# Variants of a minibinder against a GntR family transcriptional regulator

Target, a GntR family transcriptional regulator from Actinomycetota: MTAQERMLDALRTDVLTGALQPGEQVVQEFIAEQHGVSRVPVREALQTLTSEGLITHLPHRGYFVTELSVPDLLEVYRLRELLETEALSTGIPVLTDADVAAIERLAVRVDEAGAGGDLALLTNANRDFHFAMFEAAGMPRLSRLLRQLWDASDVYRALYFQQAGNRERVGREHASMVEAVRQRDVETVIRLHDEHRQHSVAWLTAALRRNTNNRRNP

Starting minibinder, 63 residues: SAVEEGMRERLGAVFSALDDPPADLAALADVVRFFQSQNREGVPWDEAKRAFRKVLREFLRQQ

Structure prediction before any mutation:
């Protein structure tokens, strides 16, 4: 891996684990010093994270972890609902037994990552689990749209995963999904995904409103 | 229908942008704003959702 690729992975992990908090300035000199690298790979990684939406560049002010907002959360998650439902409707009926076995193994990887407390690994494992179902639809353009939406929702998912209770809930919800997948019960798989997203949105909305209220000083 | 034609315009922009090297979410955000505008004009959510699915499938079949 190049120095830029290693720095990109490290910074993405810091954002996703909360080591870099939403709205926090990312100071290139500090990051370079902390990781023992020059500023060049740090700047390149920040540019990539900016294009992904995890970092916001403000001219003359620098780089910041993207702020979280309830309107943005709702917009992204509404689009995910619409596109994920189409992918599941098409993909679940055509899963092979080998596909189901792979999805089952991916659910185990999510549970292991959650139990280990490795939030970066958890985020990656969670994406792999869900995209194994979405990609079964065999619609590359739909998959590309979903990857864009998942990239845009990464920061919200990272916040959600910081709490152990949320990680435990995700494990239970995934187990229910896997059972419905084994049965190719498309309607139940879609309903469980809807409920899964709704739980995340409800918790995130409440968390974002509390953080906004807590930041307002008397 | 007018809802379907509005969805076709916006999803057309989405799929056109998808092939552009600098992809962004602006065209997708327009789809959500369209849902909101139709709901304000009295179009039930389920009707707009059905139009979205119909038009989306048309674009996906054009691959």

The site was a largely helical patch of target leucines (Leu79, Leu82, Leu83, Leu142, Leu145 and Leu149), bordered by polar residues including Glu75, Arg78, Glu86, Arg141, Arg144 and Gln148. The binder covered it with three helices and the loop following helix 1.

All structures and effects on binding were computed predictions, not measurements. Each variant was built on the best design so far, the incumbent, and ranked against it.

## Trial 1: F59W/Q63Y

Predicted affinity was far lower with F59W/Q63Y. Near the binder's C terminus, Phe59 had grazed target Arg141, and Gln63 had brushed Met139, Pro140 and Arg141. Neither larger aromatic held a lasting contact, although binder Arg53 came to rest against target Thr85. These contacts did not explain so large a loss.

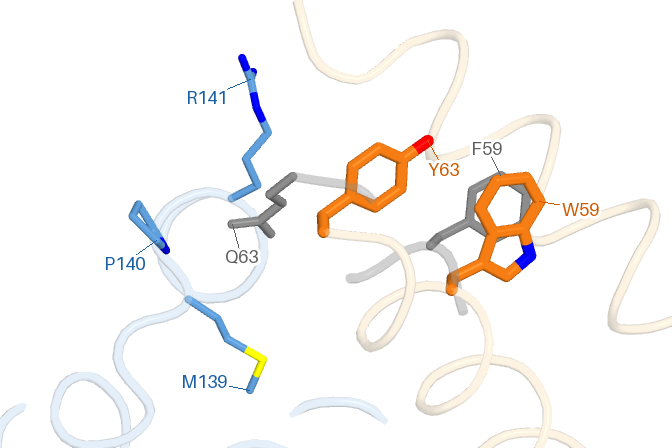
F59W/Q63Y beside target Met139, Pro140 and Arg141, with old side chains in gray, new ones in orange and target residues in blue. In every panel, a dashed line is a polar contact in that particular model; the description keeps to bonds found in a majority of the models.

## Trial 2: F15A/L60F

F15A/L60F was predicted to be severely damaging. Binder Phe15, in helix 1, had lain against target Arg141 and Leu145, and binder Leu60, in helix 3, against target Leu142. The variant could not be placed reliably. Alanine may have left a gap, or the new phenylalanine may have crowded its neighbors.

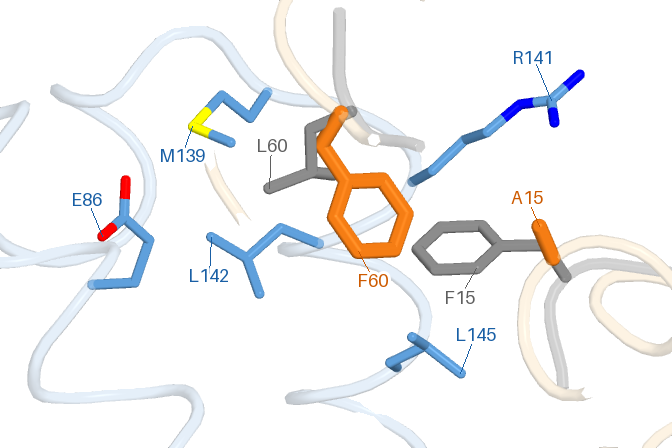
F15A/L60F with target Glu86, Met139, Arg141, Leu142 and Leu145.

## Trial 3: F52I

The modelled interaction got weaker with F52I. Phe52 in binder helix 3 had spanned target Leu82 and Leu83, whereas isoleucine reached only Leu82. Both side chains are hydrophobic, so the ring's reach and breadth probably mattered.

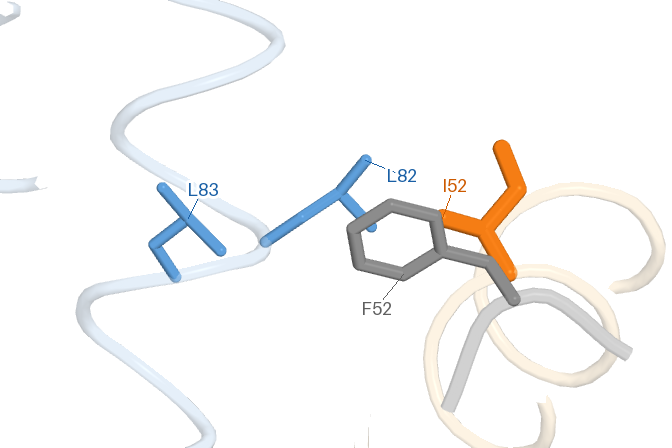
F52I with target Leu82 and Leu83.

## Trial 4: F15L/L18I

F15L/L18I was expected to hurt binding greatly. Binder Phe15 and the loop residue Leu18 had shared target Arg141 and Leu145, with Leu18 also meeting Arg144. No dependable binding arrangement emerged for the variant. Both edits kept nonpolar character, suggesting that shape mattered at one or both positions.

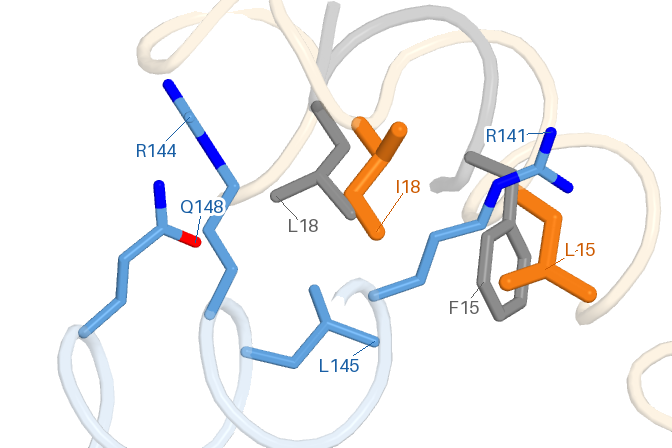
F15L/L18I near target Arg141, Arg144, Leu145 and Gln148.

## Trial 5: F15Y

F15Y alone lowered predicted affinity sharply. The binder's placement became uncertain, so no new contacts could be assigned. Tyrosine adds only a hydroxyl, which suggested that the space beside target Arg141 and Leu145 had little tolerance for extra length or polarity.

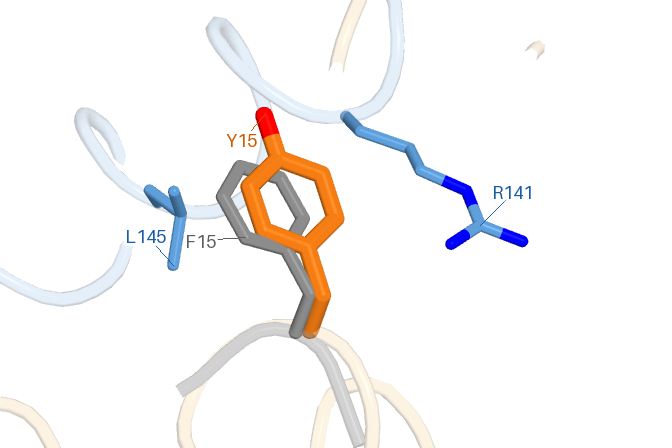
F15Y with target Arg141 and Leu145.

## Trial 6: L18D/L25Q

L18D/L25Q weakened the modelled interaction. Binder Asp18 gave up the leucine's packing against target Arg141, Arg144 and Leu145 and formed no stable salt bridge in exchange. In helix 2, Gln25 only skimmed target Gln148 and Ala152, where Leu25 had rested on Gln148. Binder Phe15 also lost target Leu145. Reduced nonpolar contact was a plausible cause, though neither edit could be singled out.

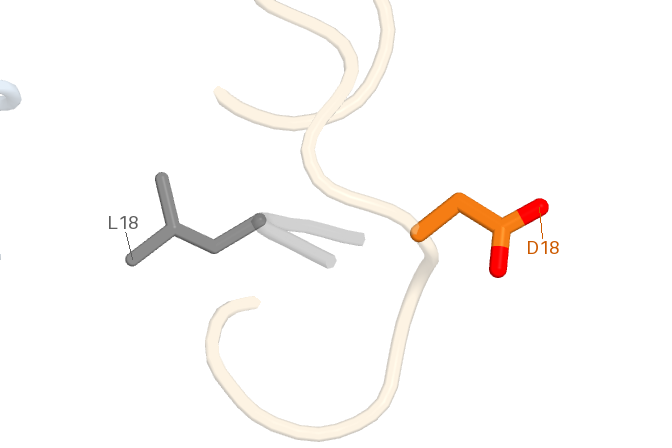
L18D, with the old binder laid onto the new pose and no target residue close enough to draw.

## Trial 7: L28F/V31A

A large fall in predicted affinity followed L28F/V31A. In binder helix 2, Leu28 had nestled against target Leu79 and Leu149, while Val31 lightly touched Leu79. The variant's position on the target was unresolved. The ring may have been too bulky for that space, although the smaller Ala31 could also have contributed.

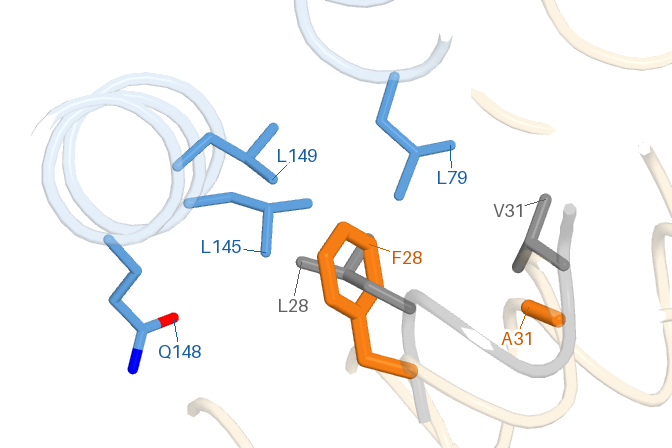
L28F/V31A with target Leu79, Leu145, Gln148 and Leu149.

## Trial 8: V14I

V14I was predicted to be damaging. Valine and isoleucine at this position in binder helix 1 both leaned on target Leu145, so the contacts left the loss unexplained.

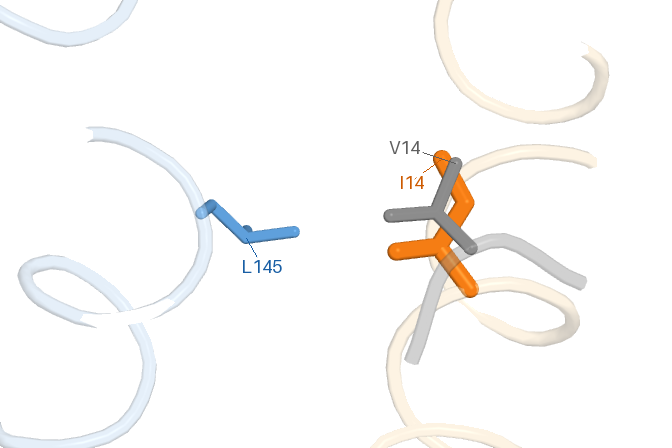
V14I beside target Leu145.

## Trial 9: R57K

R57K left predicted affinity about the same and was not kept. Arg57 in binder helix 3 had both packed against target Glu86 and formed a salt bridge with it. Lysine retained only the packing, suggesting that this particular bridge added little.

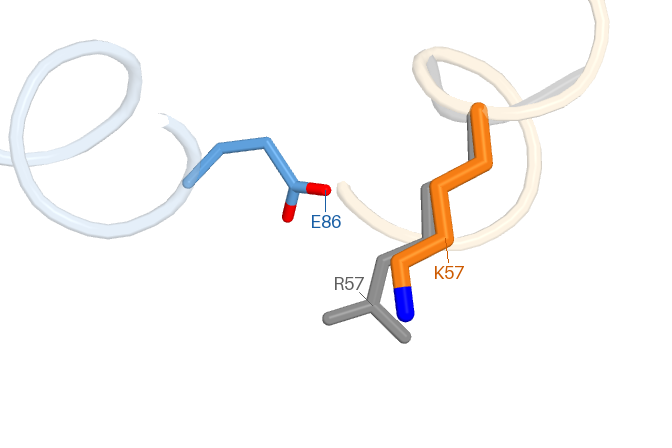
R57K beside target Glu86.

## Trial 10: L25N

L25N was predicted to be tolerated, without a gain, and the starting design remained the incumbent. Binder Asn25 replaced the leucine's packing against target Gln148 with a hydrogen bond to the same residue. One interaction may have compensated for the other at this polar edge.

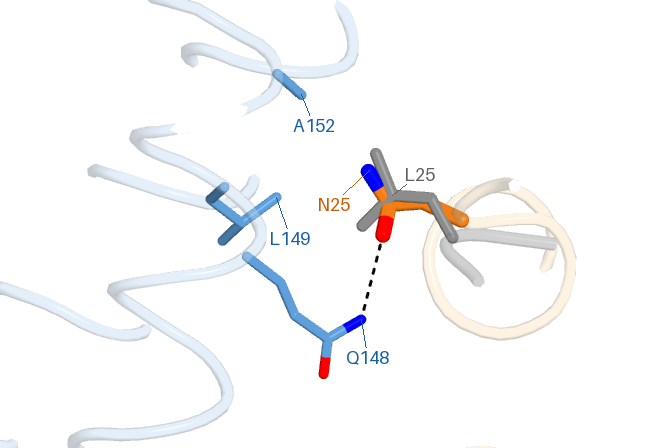
L25N with target Gln148, Leu149 and Ala152.

## Trial 11: V32L

With V32L the modelled interaction got stronger, and the variant became the incumbent. Val32 in binder helix 2 had contacted target Glu75 and Leu79, whereas leucine lay against Glu75 and Arg78. Binder Asp24 also gained a hydrogen bond to target Gln148. The longer side chain may have better reached the nonpolar stems of the charged residues, and leucine generally suits a helix better than valine does.

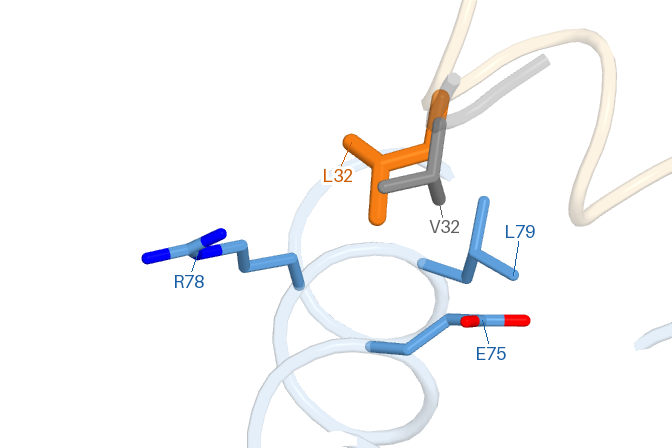
V32L with target Glu75, Arg78 and Leu79.

## Trial 12: R10H/S16P

Added to the V32L design, R10H/S16P was expected to hurt severely. Neither Arg10 nor Ser16 in binder helix 1 had consistently touched the target, yet the variant had no reliable placement. Proline lacks the backbone NH used in helical hydrogen bonds and might have distorted the segment carrying binder Phe15 and Leu18, but its effect was not isolated.

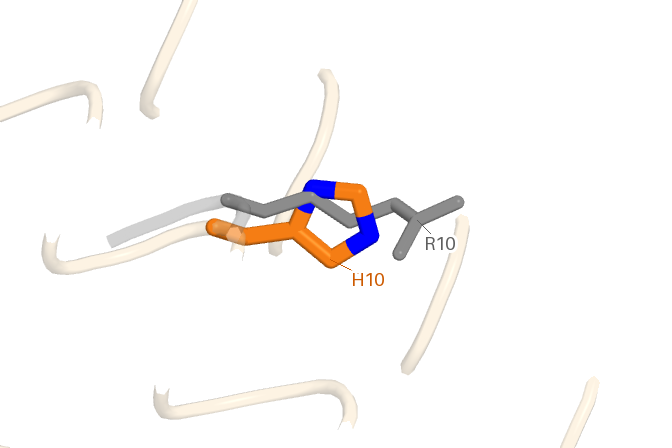
R10H, with no target residue near enough to draw.

## Trial 13: F35M/Q63D

F35M/Q63D was predicted to be advantageous, and both edits joined V32L in the incumbent. Met35 in binder helix 2 kept the phenylalanine's contact with target Leu82, while binder residue 63 had no persistent partner before or after. Elsewhere, binder Arg33 gained a salt bridge to target Glu75. Flexible methionine may have let the helix settle differently, but the gain could not be assigned to either edit.

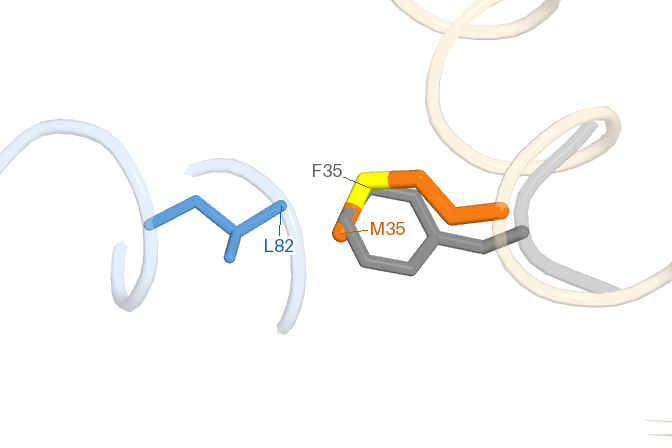
F35M beside target Leu82.

## Trial 14: L28K/F52D

The modelled interaction became far weaker with L28K/F52D. Binder Leu28 had covered target Leu79 and Leu149, and binder Phe52 had covered Leu82 and Leu83. No trustworthy complex was obtained, consistent with the cost of burying charges against a leucine patch.

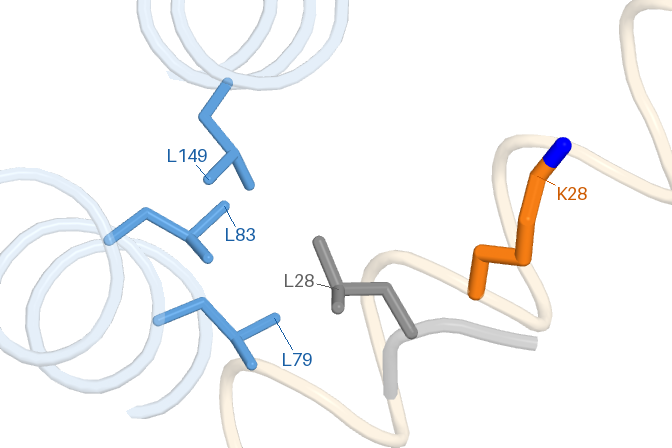
L28K with target Leu79, Leu83 and Leu149, the variant laid onto the earlier design's pose.

## Trial 15: F15L/D19W

F15L/D19W gave much lower predicted affinity than the incumbent. Binder Leu15 made a backbone hydrogen bond to target Arg141 in place of the ring's packing. In the binder loop, Trp19 lay against target Arg144, where Asp19 had formed a salt bridge. The hydrogen bond from binder Asp24 to target Gln148 also disappeared. The new contacts apparently did not make up for those lost.

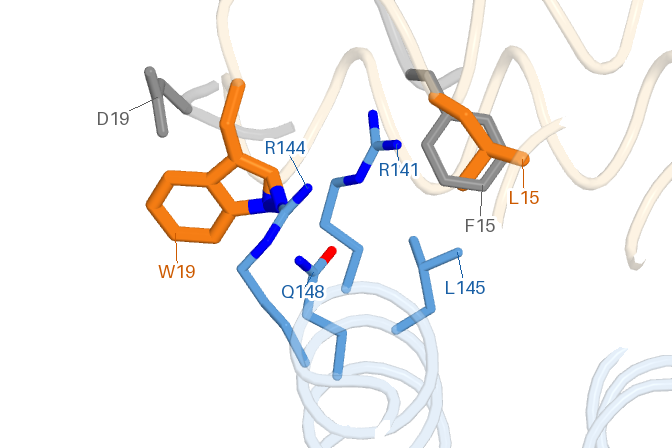
F15L/D19W with target Arg141, Arg144, Leu145 and Gln148.

## Trial 16: N39Q

Predicted affinity was essentially unchanged by N39Q, and the incumbent stood. Neither amide at this position in binder helix 2 engaged the target steadily, in keeping with the neutral result.

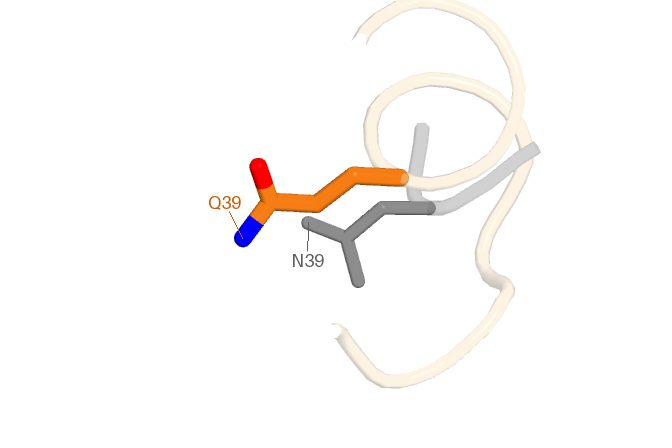
N39Q, with no target residue close enough to show.

## Final design: V32L/F35M/Q63D

The best design carried V32L/F35M/Q63D. Its modelled interaction was far stronger than that of the starting design, and its interface was predicted with confidence.

Final sequence: SAVEEGMRERLGAVFSALDDPPADLAALADVLRFMQSQNREGVPWDEAKRAFRKVLREFLRQD

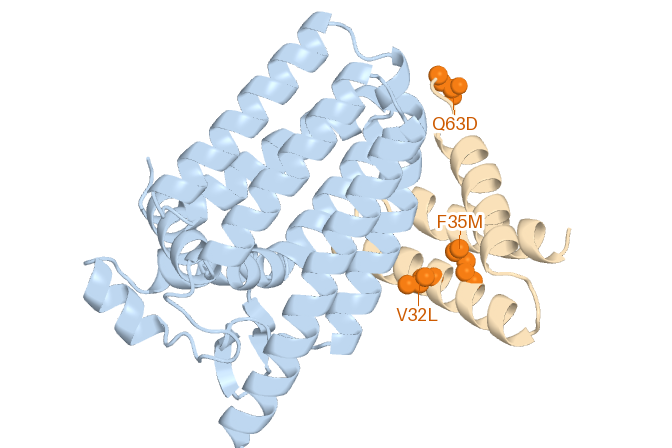
The final complex, with the target in pale blue, the binder in pale orange and the side chains changed by V32L/F35M/Q63D as orange spheres.

## What the target wants from a binder

The predictions favored closely fitted hydrophobic side chains over the target's leucines. Single edits supported phenylalanine over tyrosine at binder position 15, phenylalanine over isoleucine at 52, valine over isoleucine at 14, and leucine over valine at 32. In the final complex, binder Leu32 touched target Glu75, Arg78 and Leu79. Binder Leu18, Leu28, Met35 and Leu60 were supported only by paired edits, and Leu56, which lay against target Leu83 and Glu86, was never varied.

Around this core, the favored design had complementary polar groups. Binder Asp19 paired with target Arg144, Asp24 with Gln148, Arg33 with Glu75, and both Arg53 and Arg57 with Glu86. Parts of this rim appeared forgiving, since the binder tolerated Asn25 and Lys57.

Every variant that replaced binder Phe15 had far lower predicted affinity. On the less direct evidence of paired edits, the predictions also favored avoiding charges at binder positions 18, 28 and 52, bulkier aromatics at 19, 28, 59, 60 and 63, and proline in helix 1.